The target was a CDC48 N-terminal subdomain domain-containing protein from the TACK group.

Target sequence: MFDPISFIVGLPIKESKEKRSITLDSYAMTLLGVKEGDVVYATKGERFGILYSPEIELRVIGALPQDKGKKIVRLTSDVEEFRPGDTILVYTKS

Starting nanobody, numbered sequentially along the chain: QVQLQESGGGLVQAGGSLRLSCAKSGRIFKVLIMGWFRQAPGKEREFVAAIWWDLDDTNYADSVKGRFTILRDKGMNTAYLQMNSLEPEDTAVYYCAALLWDRSLRPFIAFWGQGTQVTVSS

Here is the predicted structure of the unmutated complex.
């Protein structure tokens, strides 16, 4: 099991055929032990009892070139649980 | 074994300042987030401030924005709450909390300190 990583949510992906997906660069994928197409989980952890929920499941896609090396992730527009500017924990369960 | 040790509470005049500290001991669990809650007599425990350990990103309750600042020192595994422009309504027991991670837990656990009293007199 790999360590959770914190990210800042950026603006949604402008155009995407993907659903319920999160961008990760290759470094983040290595740290989480995942590849494109794998599943990760995300939650907001700000308020120690409330922020464990909702935990949502997301599919990994590659980061935009401008985001590489940054602590920013982008979500497909169908992900409404988080907003740009939110800080989230991303992790695996396998 | 994880322990959270709070310090810095006390009695202060309205308009004054205090700095709370919360030191985490032990190396078994990874700190993800640290923060403070407070509980005044007859009221529910309420969120005050939190800091994301890796990102140095912060969040504050509306009632303390502009007056309180949360800070961290990763080398000392310590979070601080700088409280300025204190008001009588800030009187409460302040509890340090940490969101920790360990492979044997579902994936996160909240750990709480014993609390430290802050009293603001007029």
């Amino acid at each position: 099991m790999f360590d959770p990583i914190s990210f800042i949510v950026g603006l949604p992906i402008k155009e995407s055929k993907e659903k319920r997906s999160i961008t990760l660069d290759s470094y983040a994928m290595t740290l989480l032990g995942v590849k494109e197409g794998d599943v990760v989980y995300a939650t907001k952890g700000e308020r120690f009892g409330i922020l464990y929920s909702p935990e949502i499941e997301l599919r990994v896609i590659g980061a935009l070139p401008q985001d590489k090396g940054k602590k920013i992730v982008r979500l497909t527009s169908d992900v409404e649980e988080f907003r740009p500017g939110d800080t989230i924990l991303v992790y695996t369960k396998s | 074994q994880v322990q959270l040790q709070e310090s810095g509470g006390g009695l202060v005049q309205a308009g004054g300042s205090l700095r709370l500290s919360c030191a985490k001991s032990g190396r078994i669990f990874k700190v993800l987030i640290m923060g403070w809650f407070r509980q005044a007599p007859g009221k529910e425990r309420e969120f005050v401030a939190a800091i994301w350990w890796d990102l140095d990103d912060t969040n504050y309750a509306d009632s303390v924005k502009g007056r309180f600042t949360i800070l961290r020192d990763k080398g000392m595994n310590t979070a601080y709450l700088q409280m300025n422009s204190l008001e009588p309504e800030d009187t409460a027991v302040y509890y340090c909390a940490a969101l920790l991670w360990d492979r044997s837990l579902r994936p996160f656990i909240a750990f709480w300190g014993q609390g430290t009293q802050v009293t603001v007199s007029s």

The structures and outcomes below were all computed, and no binding was measured.

When L32→A in CDR1 and L99→K in CDR3 were applied to the starting nanobody, predicted binding went down. L32 had rested on the target's P4 and L89, and L99 on its G45, F48 and Y52. The variant had no reliable pose. A charge against aromatic rings may have been costly, but the two effects could not be separated.

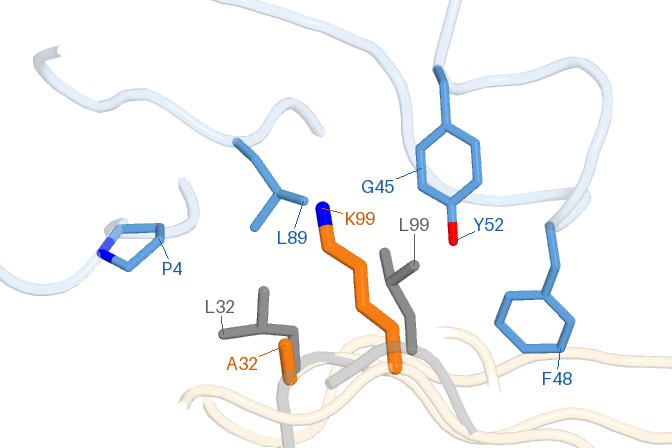
L99→K and L32→A overlaid on the parent's pose, with old side chains gray, new ones orange and target P4, G45, F48, Y52 and L89 blue. In every panel, a dashed line is a polar contact in that particular model; some don't hold up in repeat predictions, and the text doesn't count them.

In simulations, the variant with L32→G and CDR3's R103→L was predicted to bind far less favorably than the parent, still the starting design. L32 had covered the target's P4 and L89, and R103 had touched its M1. No dependable pose emerged. Glycine could have loosened CDR1, or leucine could have suited the target's polar chain end poorly.

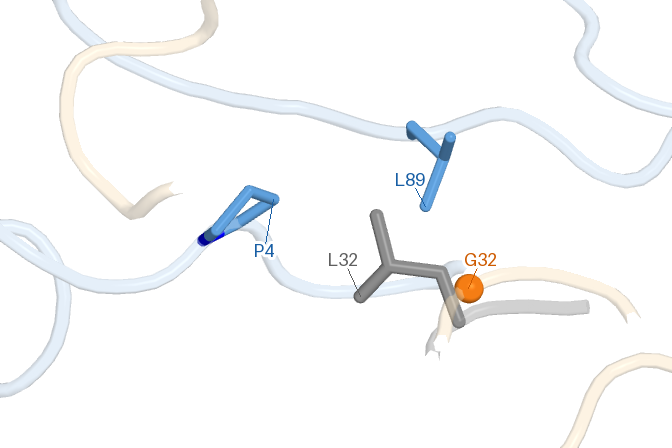
L32→G overlaid on the parent's pose, beside target P4 and L89.

Predicted affinity for the W52→Q variant, in CDR2, went down. The tryptophan had lain across the target's S6, T87, I88 and L89, whereas the glutamine variant could not be placed with confidence. This stretch of strand probably needed a broad ring to cover it.

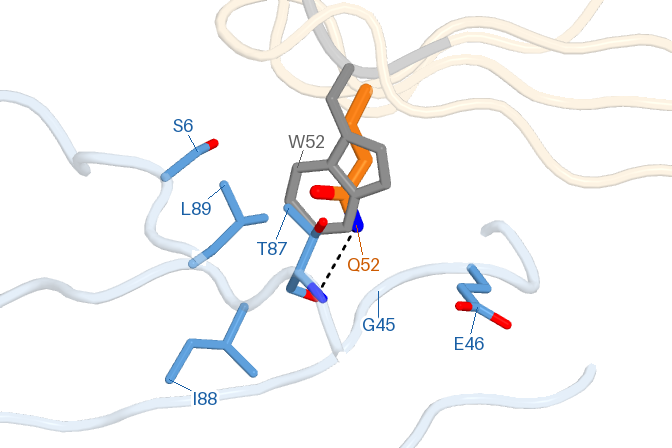
W52→Q with target S6, T87, I88 and L89.

The pair L55→I in CDR2 and L105→T in CDR3 was expected to strengthen binding, and this variant became the parent. I55 kept leucine's contacts with the target's S6 and K71 but exchanged F7 for I8. Position 105 made no lasting contact either way. Elsewhere, binder I33 reached target E46, D54 hydrogen-bonded to target S6, and R103 formed a salt bridge with target D3. The branched isoleucine may have seated CDR2 better, though it was not tested alone.

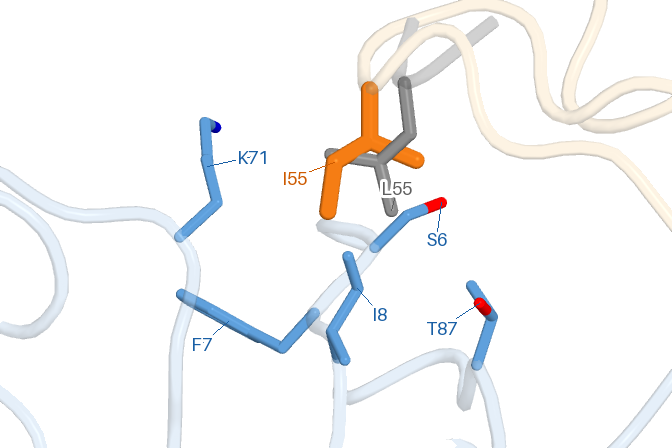
L55→I with target S6, F7, I8 and K71.

With D54→Y in CDR2 and A110→K in CDR3, computed binding fell sharply. D54 had hydrogen-bonded to both the side chain and backbone of target S6, and A110 had just grazed target F48. No reliable pose remained. Tyrosine probably could not reproduce those short polar links, and lysine may have crowded F48.

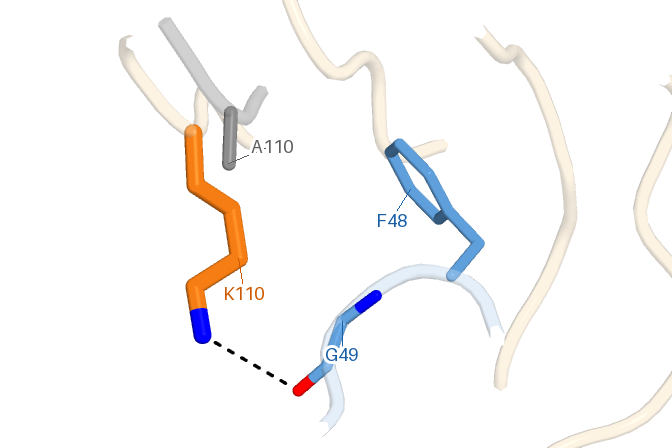
A110→K beside target F48 and G49.

The variant combining G35→A, A50→L and A97→L, one in each CDR, was modelled as binding far less favorably than the parent. G35 had brushed the target's F48, A97 had packed against it, and A50 had met its E46. The complex could no longer be placed confidently. Enlarging all three likely took up room that this target loop needed.

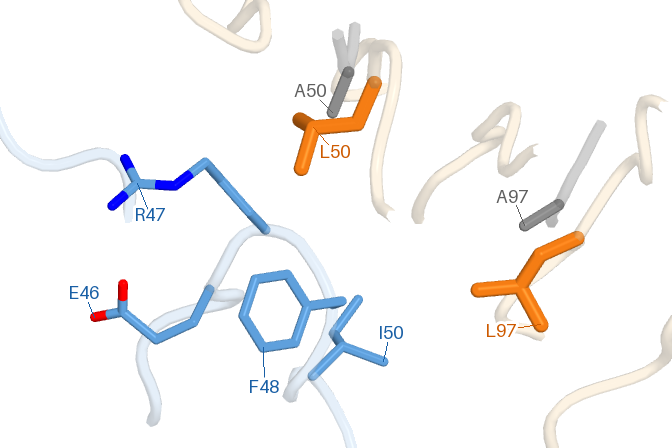
A50→L and A97→L with target E46, R47, F48 and I50.

Predicted affinity for the W101→M variant, in CDR3, dropped steeply. The tryptophan had sat against the target's P4, and methionine gave no trustworthy pose. Proline stacks well on aromatic rings, so a flexible chain was probably a poor substitute despite being hydrophobic.

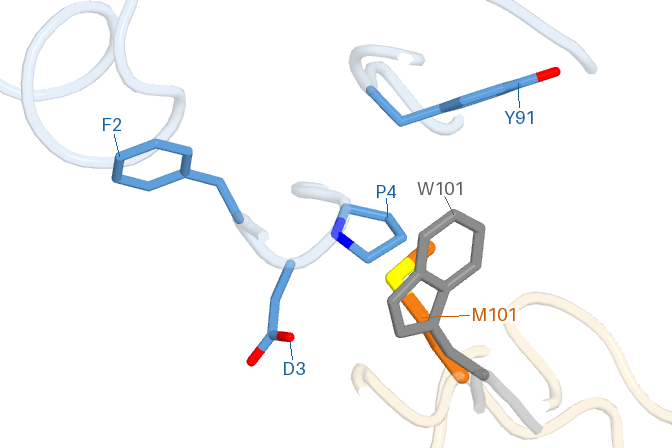
W101→M overlaid on the parent's pose, near target F2, D3, P4 and Y91.

Together, D54→G and R103→L were expected to weaken binding greatly. Neither new side chain could supply the old links: D54's hydrogen bonds to target S6, or R103's salt bridge to target D3 and hydrogen bond to the M1 backbone. The pose became uncertain. R103→L had now accompanied two large losses, though always with another replacement.

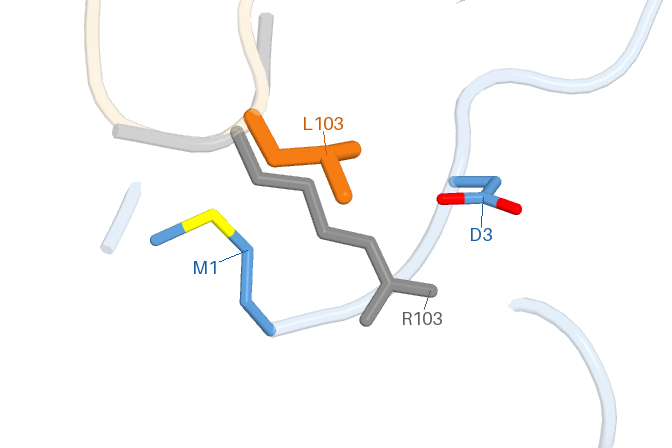
R103→L near target M1 and D3.

When W52→F and I55→T were applied to CDR2, predicted binding went far down. In the parent, W52 touched the target's E46 and T87, and I55 its S6, I8 and K71. The variant lacked a convincing pose. Phenylalanine offered a smaller ring with no hydrogen-bonding group, and threonine less nonpolar surface; either could have mattered.

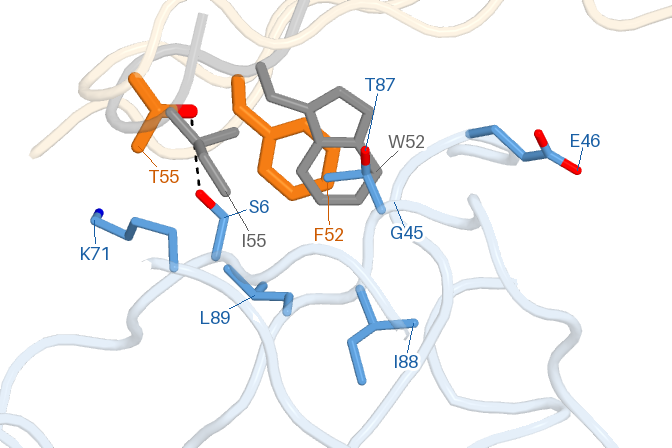
W52→F and I55→T with target S6, E46, K71 and T87.

In simulations, the variant with CDR1's I33→K and CDR3's L99→G was predicted to bind much less favorably than the parent. Both original residues had covered the target's G45 and F48, with I33 also reaching E46. No reliable pose was found. Adding a charge while removing a side chain plausibly spoiled the nonpolar wall around F48.

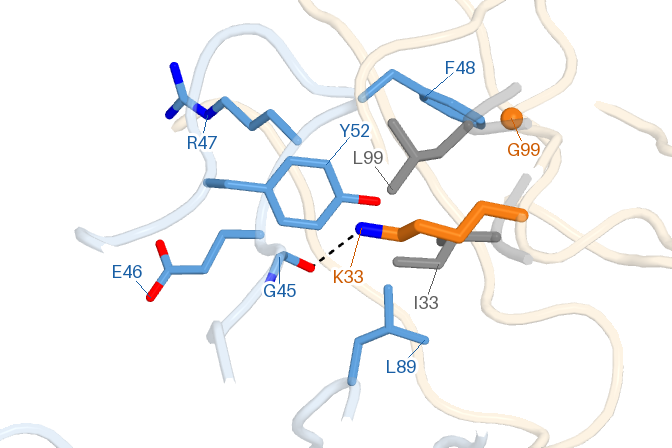
I33→K and L99→G with target G45, E46 and F48.

Predicted affinity for the W52→Y and A110→T variant went up, making it the new parent. Y52 kept tryptophan's contacts with the target's E46 and T87, added S6 and L89, and hydrogen-bonded to E46 and the backbones of G45 and T87. T110 packed against target F48, which alanine had only skimmed. A ring with a hydroxyl seemed well matched to this partly polar patch, although the gain belonged to the pair.

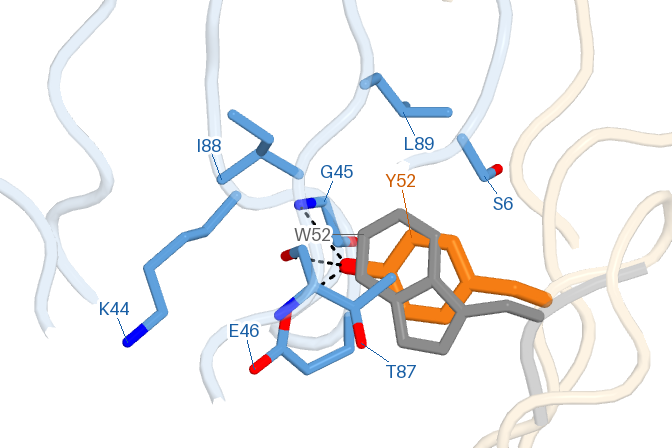
W52→Y with target S6, G45, E46, T87 and L89.

P107→R, in CDR3, was expected to strengthen binding and was carried forward. Neither proline nor arginine touched the target consistently, and the neighboring R106 lost its contact with target M1. The contacts did not explain the gain.

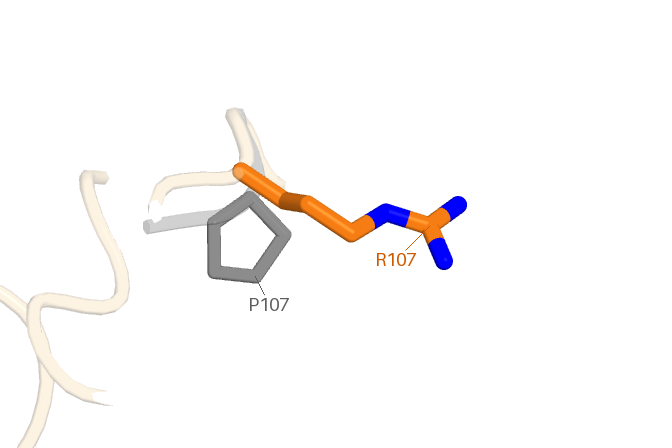
P107→R, with no target residue close enough to be drawn.

With I33→G applied, computed binding went down. Isoleucine had packed against the target's G45 and F48, while glycine scarcely reached F48. Binder A50 gained contact with that ring, but F37 and A97 lost theirs, and D54 stopped packing against target S6. I33 therefore appeared to help hold F48 in its pocket.

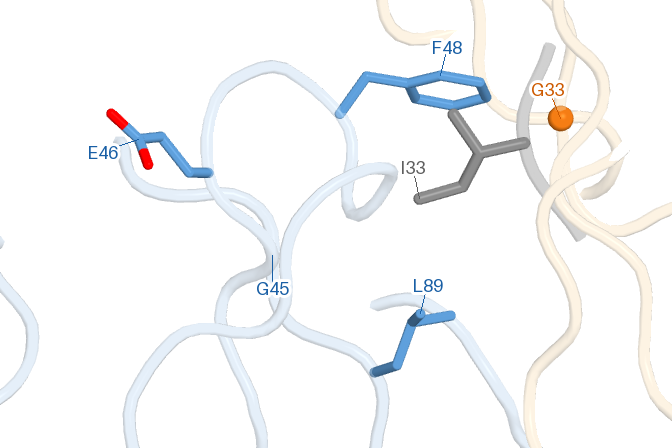
I33→G with target G45, E46, F48 and L89.

The variant with CDR1's K30→R and CDR2's I55→V was predicted to bind less favorably than the parent. R30 kept lysine's salt bridge to target D3 and added a hydrogen bond to the P4 backbone. V55 retained target S6 but lost K71. Binder Y52 gained a hydrogen bond to the target's K44 backbone and W101 reached its Y91, but D54 lost its bonds to S6. The shorter valine may have unsettled CDR2, though it was not isolated.

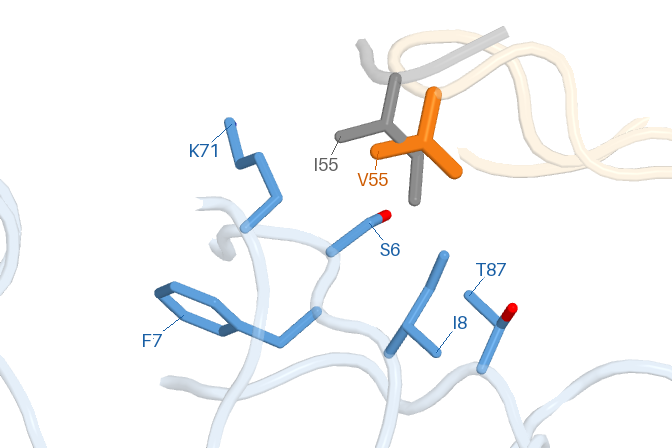
I55→V with target S6, I8 and K71.

Predicted affinity for the variant with K30→A, L32→A and CDR3's S104→R stayed about the same, and the parent was retained. A30 gave up the salt bridge to target D3, and A32 kept target L89 but lost P4. Position 104 remained without steady contact. Binder W101 gained target Y91, while W112 lost F48. The long side chains at 30 and 32 seemed dispensable, which cast suspicion on L99→K in the first variant.

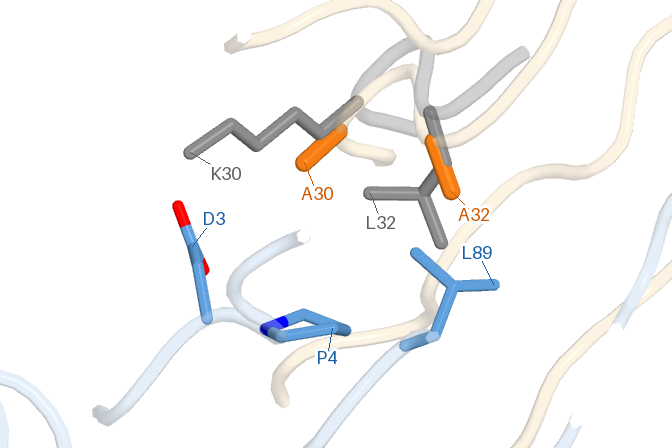
L32→A and K30→A with target D3, P4 and L89.

The CDR1 combination I28→G, K30→A and L32→A was expected to strengthen binding and was adopted. Again A30 only grazed target D3, and A32 held L89 without P4. Binder A50 gained target F48, and W101 gained Y91. This variant differed from the preceding one only at 28 and 104, neither in steady contact, so the contacts left its advantage unclear. A change in loop shape was one possibility.

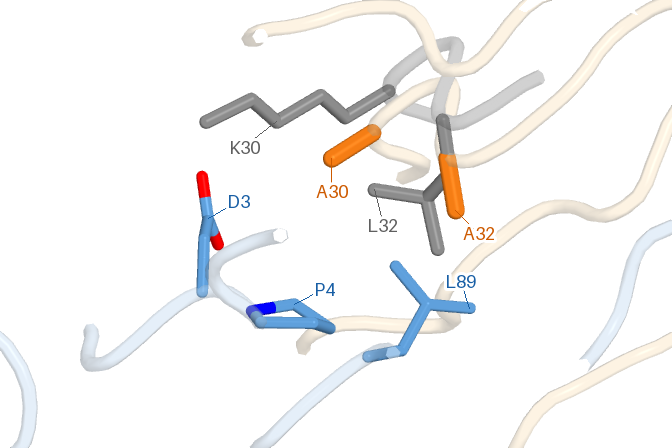
L32→A and K30→A beside target D3, P4 and L89.

That variant was the best overall, with a confidently modelled interface and far better predicted binding than the start. It carried I28→G, K30→A, L32→A, W52→Y, L55→I, L105→T, P107→R and A110→T.

Final sequence: QVQLQESGGGLVQAGGSLRLSCAKSGRGFAVAIMGWFRQAPGKEREFVAAIYWDIDDTNYADSVKGRFTILRDKGMNTAYLQMNSLEPEDTAVYYCAALLWDRSTRRFITFWGQGTQVTVSS

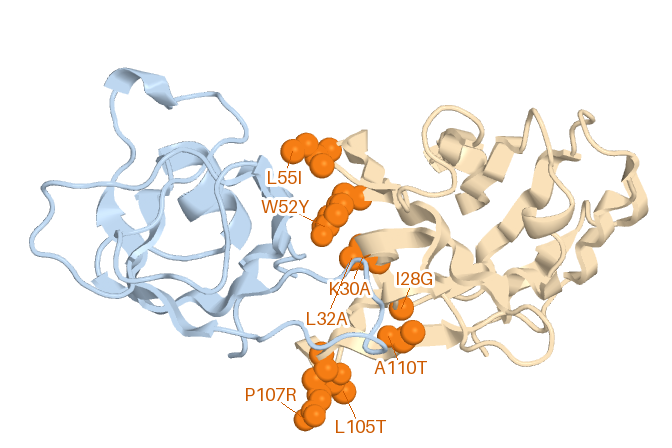
The final complex, with the target pale blue, the binder pale orange and side chains that differ from the start as orange spheres.

The predictions favored a binder that enclosed the target's F48 with nonpolar side chains at 33, 37 and 99, small residues at 35, 50 and 97, and threonine at 110. Along the target's S6, E46 and T87, they favored tyrosine at 52, aspartate at 54 for hydrogen bonding, and isoleucine at 55; binder D57 also bonded to T87, but was never varied. Near the target's N-terminus, they favored tryptophan at 101 against P4 and arginine at 103 opposite D3. Binder F108, also unvaried, covered P4, L89 and Y91, while alanine sufficed at 30 and 32.

The predictions disfavored removing the side chain at 33 or the ring at 52 or 101. With less certainty, because the replacements came in groups, they also argued against lysine or added bulk around target F48, smaller residues at 55, and loss of the polar links from 54 and 103.